# Fitting a minibinder to a DUF4286 family protein

How does a small helical protein hold on to a surface that mixes greasy side chains with charges of both signs? Burying a nonpolar group can pay, but any polar group pulled out of water needs a new partner. That is the problem posed by our target, a DUF4286 family protein from a Calditrichota bacterium. No experiment stands behind what follows: the structures and binding outcomes are all predictions.

The target sequence: MIIYEVNLDIDRSIETEYASFMAHHIDEMLQFDGFESAEWFEREGEGNEKIACWTVHYHLRSMAELEHYFEHHAARMRSDGKNKFGDRFTANRRILRPINSGNKIDG

Our starting binder, with 64 residues: DQRRREIRAFLRKARAMLRRFLRANGDPEAAVRAFRRYVEAYAKKKGIDPEIVRQAILQVMLEQ

Structure prediction before any mutation:
Amino acid sequence: MIIYEVNLDIDRSIETEYASFMAHHIDEMLQFDGFESAEWFEREGEGNEKIACWTVHYHLRSMAELEHYFEHHAARMRSDGKNKFGDRFTANRRILRPINSGNKIDG
Amino acid sequence: DQRRREIRAFLRKARAMLRRFLRANGDPEAAVRAFRRYVEAYAKKKGIDPEIVRQAILQVMLEQ
């Protein structure tokens, strides 16, 4: 299991429209093989009156499915946002791998 | 550190090639496919470590 993290800084003038776009975008992302769930966050303590700061975590089965997404789908998915909103948002991306999950141990 | 310098050098080439393919193609998906084919063929011809190639492609795709 890995997390594909997308960090978004969004001009607040398009925040409502971007939220509607993002809901549909996430639904489409979850249709790709290996994309199991998504969590959508606001980053606390970041942003200001002009900039909204959001983060999406996509939980994927493995790196193989993320690499497939990059090869076959990412360019179109990214162009959809760029075509609609231009430079009114930015994206920054990371891949997260679990180190320790802190599970309870049943005796 | 020699491995780190090799990764950075290959990253510079990969970034340049992706940008070139994106500017030359009106279809972003086709541009990425052409980019991957080119970079993989180049790396194979030069004998570049496949793991360096994989990491470079991942990094470039994260930046896109």

The binder's second and third helices face a largely helical patch of the target, bordered by strands. Each variant is built from the best design so far and compared with it. Swaps are always in the binder.

## 1. Position 64

We begin with arginine in place of Gln64, which is predicted to bind worse. The glutamine ends the binder chain and rests against the target's Arg78. Arginine there might bring like charges together, but the variant has no reliable modelled pose, so that is only an inference. We keep glutamine.

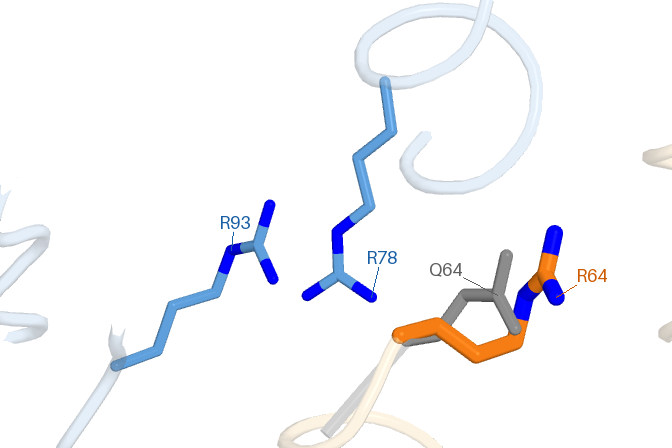
Arginine in place of Gln64 near target Arg78 and Arg93, with the old side chain gray, the new one orange and target residues blue. Dashes in these pictures mark polar contacts in a single prediction; the text counts only contacts that most of the models share.

## 2. Position 36

Serine in place of Arg36 is predicted to be neutral. The arginine, on helix 2, forms a salt bridge with the target's Glu71, while serine makes no lasting contact. Apparently this ion pair is dispensable here, perhaps because water serves both partners nearly as well. With nothing gained, arginine stays.

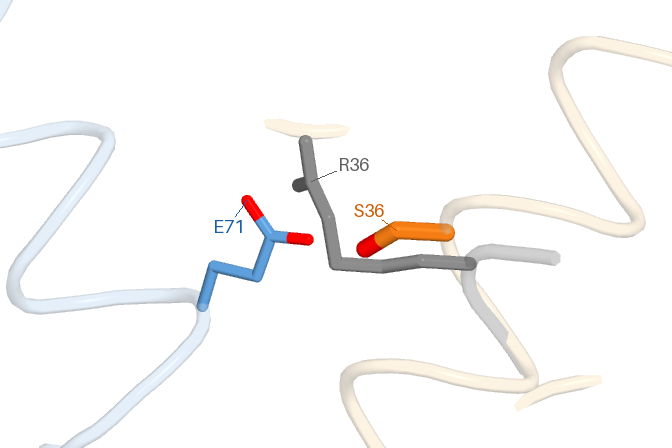
Serine in place of Arg36, with target Glu71.

## 3. Position 10

With leucine in place of Phe10, predicted affinity is essentially unchanged. Neither residue makes steady contact with the target from this spot on helix 1, and we retain the starting design.

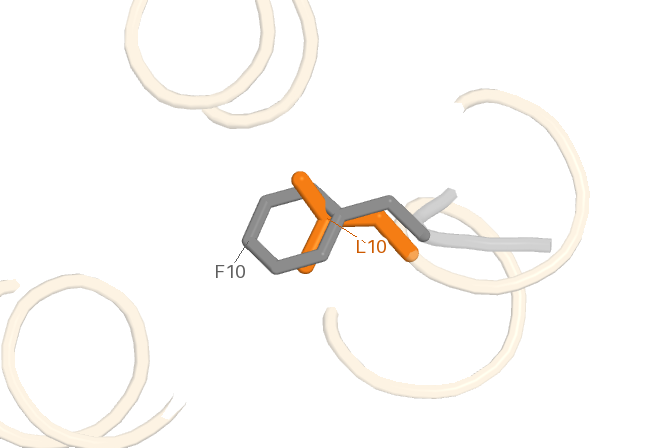
Leucine in place of Phe10, with no target residue close enough to draw.

## 4. Position 29

Asparagine in place of Glu29 is predicted to improve binding. The glutamate, on helix 2, forms a salt bridge with the target's Arg76. Asparagine gives that up, but hydrogen-bonds to the target backbone at His72, Ala75 and Arg76, and nestles against His72, His73 and Arg76.

Why might that be a good trade? Backbone groups are held more firmly than a long arginine side chain, and a short polar residue can meet them with little loss of freedom. This becomes the best design so far.

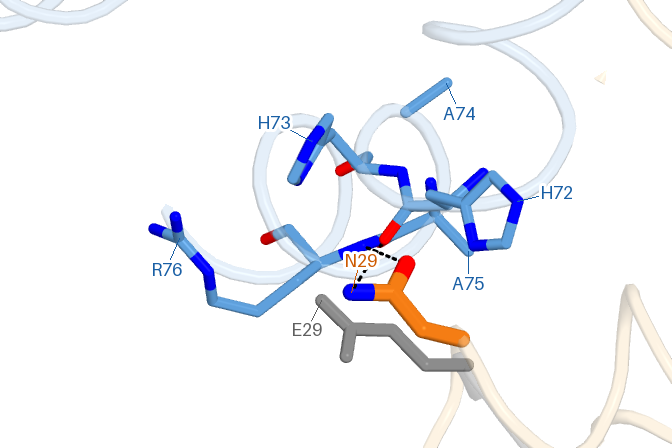
Asparagine in place of Glu29, with target residues His72 through Arg76.

## 5. Positions 33 and 58

Next come isoleucine in place of Arg33 and histidine in place of Leu58. Together they are predicted to bind much worse.

On helix 2, isoleucine leans on the target's Glu71, which the arginine only grazed. On helix 3, the leucine lay against the target's Met63, Phe70 and Ile95; histidine loses Phe70 and hydrogen-bonds to Glu67. The binder's Asn29 also loses its bonds to the target backbone at Ala75 and Arg76. A polar ring may suit that greasy patch poorly, but we cannot separate the swaps, and we keep neither.

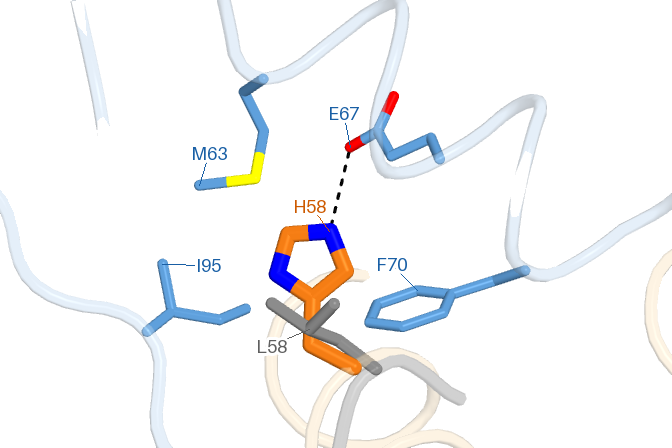
Histidine in place of Leu58, with target Met63, Glu67, Phe70 and Ile95.

## 6. Position 62

Histidine in place of Leu62 is predicted to impair binding severely. Near the end of helix 3, the leucine tucks between the target's Phe70 and the strand carrying Arg93, Arg94 and Ile95, while a backbone hydrogen bond links it to Arg93. The variant yields no trustworthy pose. A flat, polar ring is probably a poor substitute for branched hydrocarbon here, and leucine stays.

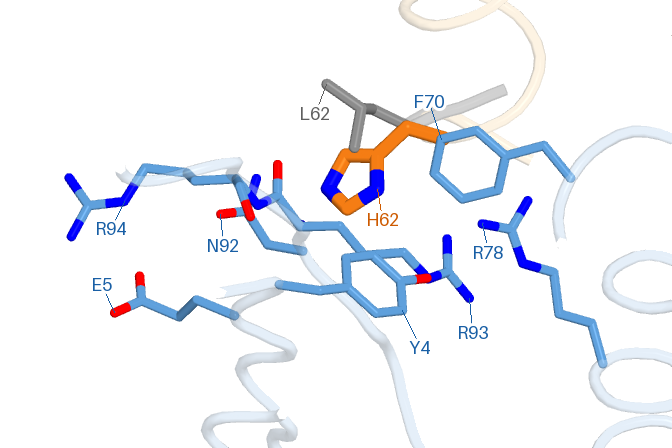
Histidine in place of Leu62, laid onto the earlier design's pose, with target residues including Tyr4, Phe70, Arg93 and Arg94.

## 7. Position 36

With aspartate in place of Arg36, predicted affinity is far lower, and we reject the swap. No dependable pose emerges, but recall that serine was tolerated in the starting design. Losing the salt bridge is therefore unlikely to be the whole story. More plausibly, aspartate's negative charge repels the target's Glu71.

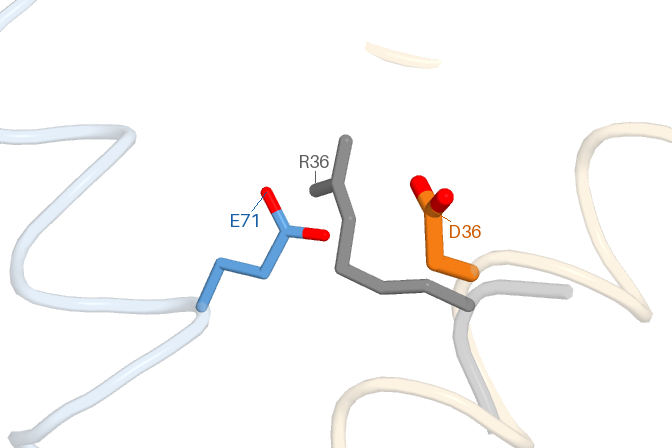
Aspartate in place of Arg36, laid onto the earlier design's pose, with target Glu71.

## 8. Positions 28 and 61

This variant has arginine in place of Pro28 and glutamine in place of Met61, and is predicted to be strongly deleterious.

On helix 2, arginine touches the target's Ala75 just as proline did. On helix 3, glutamine preserves methionine's contact with the target's Phe70 and its backbone bond to Arg78, and adds a hydrogen bond to the Phe70 backbone. These contacts don't explain the loss. Proline's rigidity or methionine's greasiness could matter, and we retain both residues.

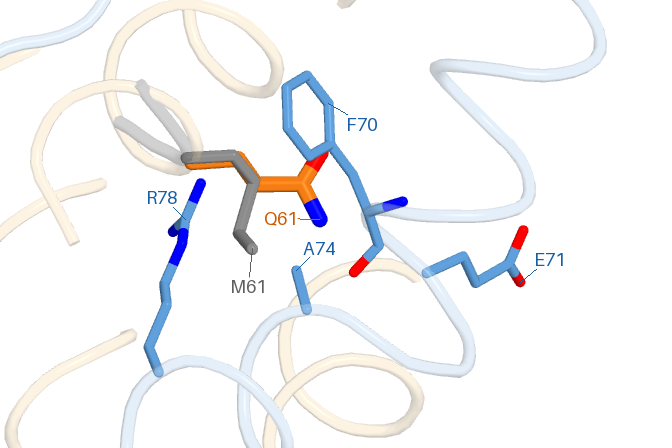
Glutamine in place of Met61, with target Phe70, Glu71, Ala74 and Arg78.

## 9. Positions 54 and 62

Glutamine in place of Arg54, combined with tyrosine in place of Leu62, is also predicted to bind much worse. The pose is too uncertain to read. In the best design so far, Arg54 on helix 3 only brushes the target's Glu67, whereas Leu62 is well seated against Phe70 and the strand. After the histidine result, we might suspect the ring at 62, though this pair cannot establish that. Neither swap goes forward.

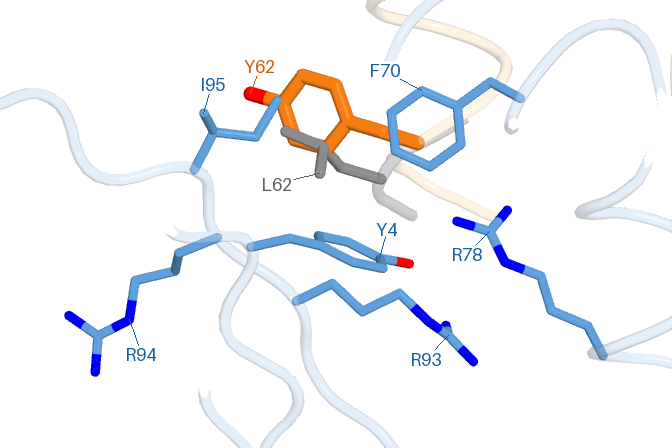
Tyrosine in place of Leu62, with target Tyr4, Phe70, Arg78 and Arg93 through Ile95.

## 10. Positions 33 and 57

Now take glutamine in place of Arg33 and phenylalanine in place of Ile57. Predicted affinity is much higher.

Where arginine skimmed the target's Glu71 and His72, glutamine settles against both and hydrogen-bonds to His72. On helix 3, isoleucine had no steady contact, but the larger phenylalanine reaches the target's Phe70 and Glu71. The binder's Arg36 gains a salt bridge to target Glu67 and its Arg54 moves against that same residue, although Leu58 loses touch with target Ile95.

The ring plausibly fills empty space while the amide supplies a well-placed polar partner. Credit belongs to the pair, and both join Asn29 in the best design so far.

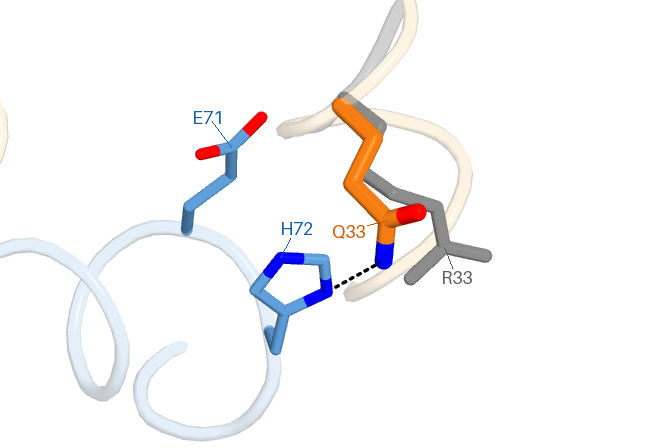
Glutamine in place of Arg33, with target Glu71 and His72.

## 11. Positions 28 and 54

Alanine in place of Pro28, together with histidine in place of Arg54, is predicted to impair binding greatly. The proline now touches the target's Ala75 and Arg76, and alanine keeps only Ala75. Histidine trades arginine's salt bridge with the target's Glu67 for a hydrogen bond. Either loss could be responsible, and we take neither swap.

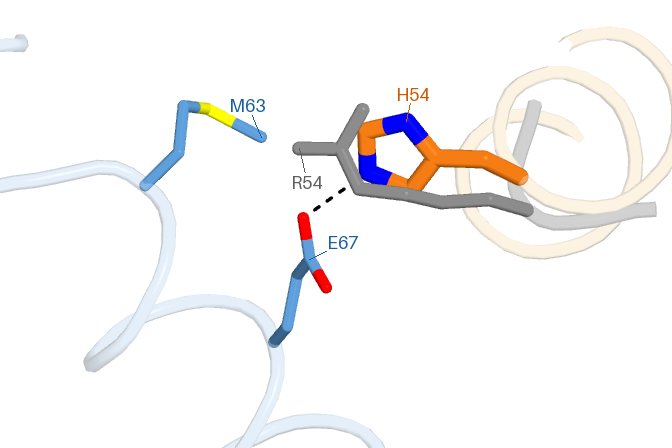
Histidine in place of Arg54, with target Met63 and Glu67.

## 12. Positions 29 and 61

With glutamine in place of both Asn29 and Met61, the binder is predicted to bind far worse.

Gln29 hydrogen-bonds widely along the target backbone, and Gln61 adds a hydrogen bond to target Arg78. But the binder's Pro28, Val32 and Gln33 lose their packing against target Arg76, Glu71 and His72, respectively. Perhaps the longer side chain at 29 displaces helix 2, or perhaps the cost lies at 61. Extra hydrogen bonds are no guarantee of a better fit, and we discard both swaps.

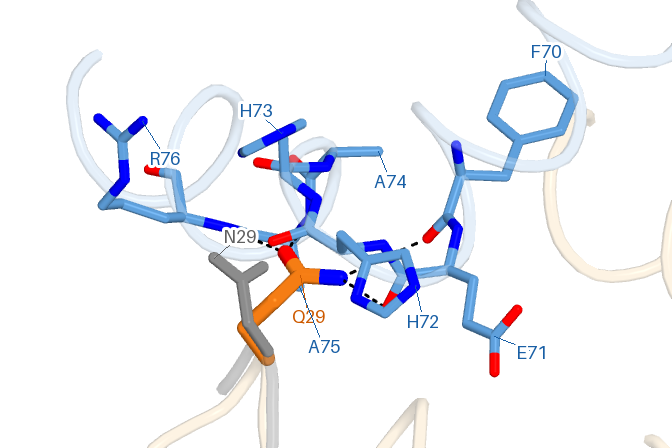
Glutamine in place of Asn29, with target residues Phe70 through Arg76.

## 13. Position 28

Glutamate in place of Pro28 is predicted to be deleterious. You might expect it to pair with the target's Arg76, yet it loses proline's contact there and touches only Ala75. The compact, rigid ring seems to fit this edge better, so proline remains.

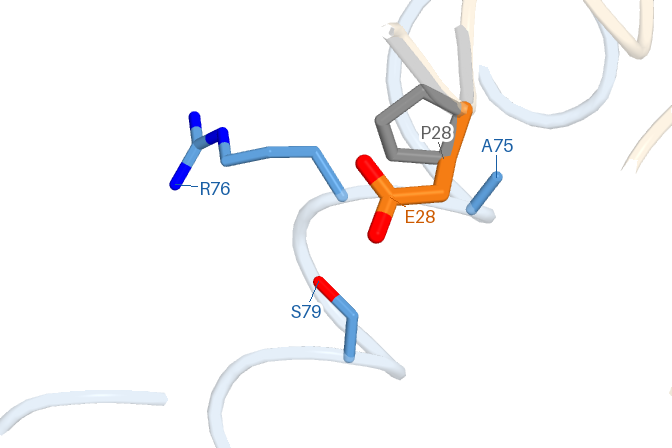
Glutamate in place of Pro28, with target Ala75, Arg76 and Ser79.

## 14. Positions 16 and 54

Proline in place of Ala16 and lysine in place of Arg54 leave predicted affinity about the same. Proline can disrupt a helix, but position 16, on helix 1, has no steady target contact before or after. Lysine maintains the salt bridge to the target's Glu67, suggesting that either positive side chain can serve. The best design so far is unchanged.

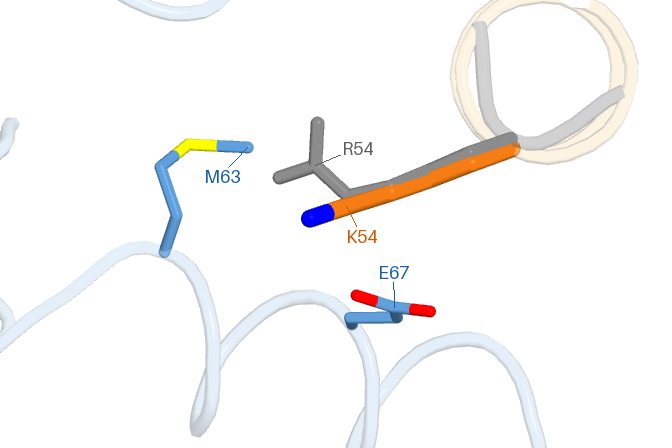
Lysine in place of Arg54, with target Met63 and Glu67.

## 15. Position 58

Predicted affinity is much lower with glutamate in place of Leu58. The leucine sits against the target's Met63, Glu67 and Phe70. Glutamate makes only glancing contacts, even with the positive Arg97, and the binder's Arg36 loses its salt bridge to target Glu67. A carboxylate is probably unwelcome on a greasy patch beside another acid. We keep leucine.

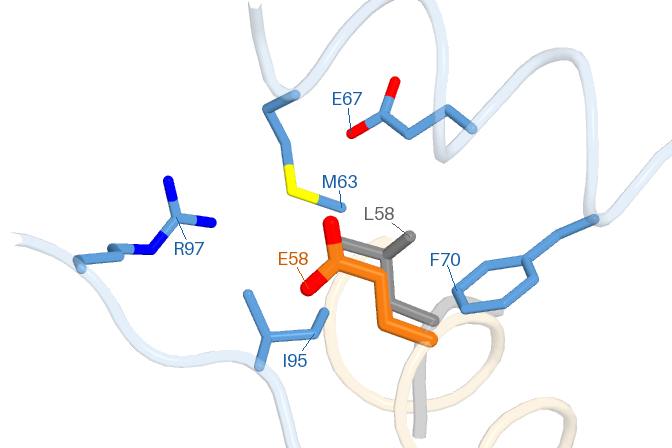
Glutamate in place of Leu58, with target Met63, Glu67, Phe70, Ile95 and Arg97.

## 16. Position 29

Leucine in place of Asn29 is predicted to be highly deleterious. It is similar in size, but its side chain cannot hydrogen-bond. The links to the target backbone vanish, leaving only contact with His72, and the binder's Pro28 and Val32 lose their contacts too. Asparagine appears to anchor this end of helix 2, and it stays.

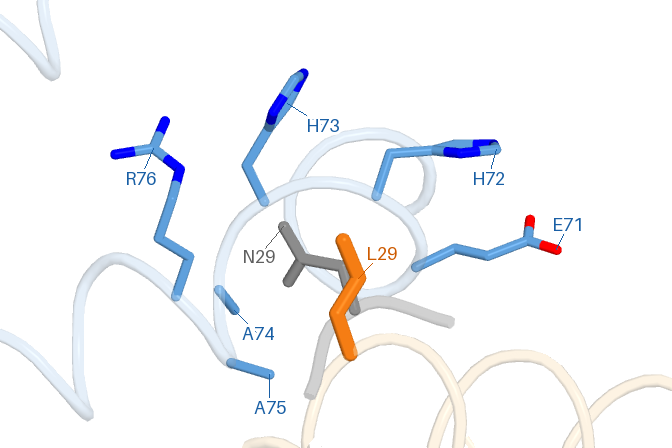
Leucine in place of Asn29, with target residues Glu71 through Arg76.

## 17. Positions 4 and 29

Glutamine in place of Arg4, paired with aspartate in place of Asn29, is predicted to be neutral. Position 4, on helix 1, makes no lasting target contact either way. Aspartate matches asparagine's length, fits against the same target residues and keeps the backbone bonds to Ala75 and Arg76, though not His72. Short reach and the ability to accept hydrogen bonds seem to be what count. Neither swap is adopted.

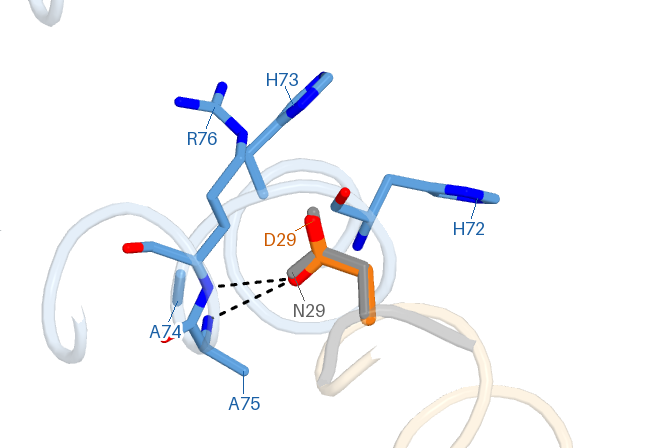
Aspartate in place of Asn29, with target residues His72 through Arg76.

## What this target wants

The best design overall is variant 10, carrying Asn29, Gln33 and Phe57. It is predicted to bind much better than the start, with a confidently modelled interface.

Its sequence: DQRRREIRAFLRKARAMLRRFLRANGDPNAAVQAFRRYVEAYAKKKGIDPEIVRQAFLQVMLEQ

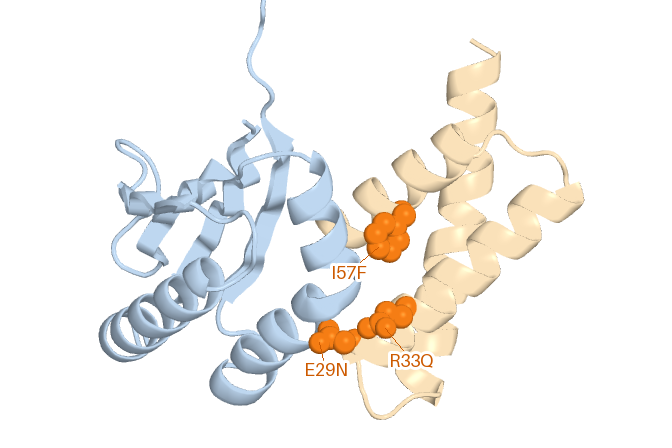
The final complex, with the target pale blue, the binder pale orange and side chains that differ from the start as orange spheres.

The predictions favor a nonpolar face on the binder's third helix, with Phe57, Leu58, Met61 and Leu62 gathered around the target's Phe70. On the second helix, they favor proline at 28 and a short polar side chain at 29, asparagine or aspartate, to meet the target backbone at Ala75 and Arg76. Binder Gln33 pairs with target His72, though its predicted benefit is seen only together with Phe57. Facing the target's Glu67 and Glu71, the binder does well with arginine or lysine at 54 and arginine at 36, where serine is also tolerated in the starting design.

The predictions argue against acids at binder positions 28, 36 and 58, leucine at 29, histidine at 62 and arginine at 64. Glutamine at 61 and tyrosine at 62 are suspect, but appear only alongside other swaps. Above all, they favor keeping the greasy contacts intact and giving each polar side chain the right reach for its partner.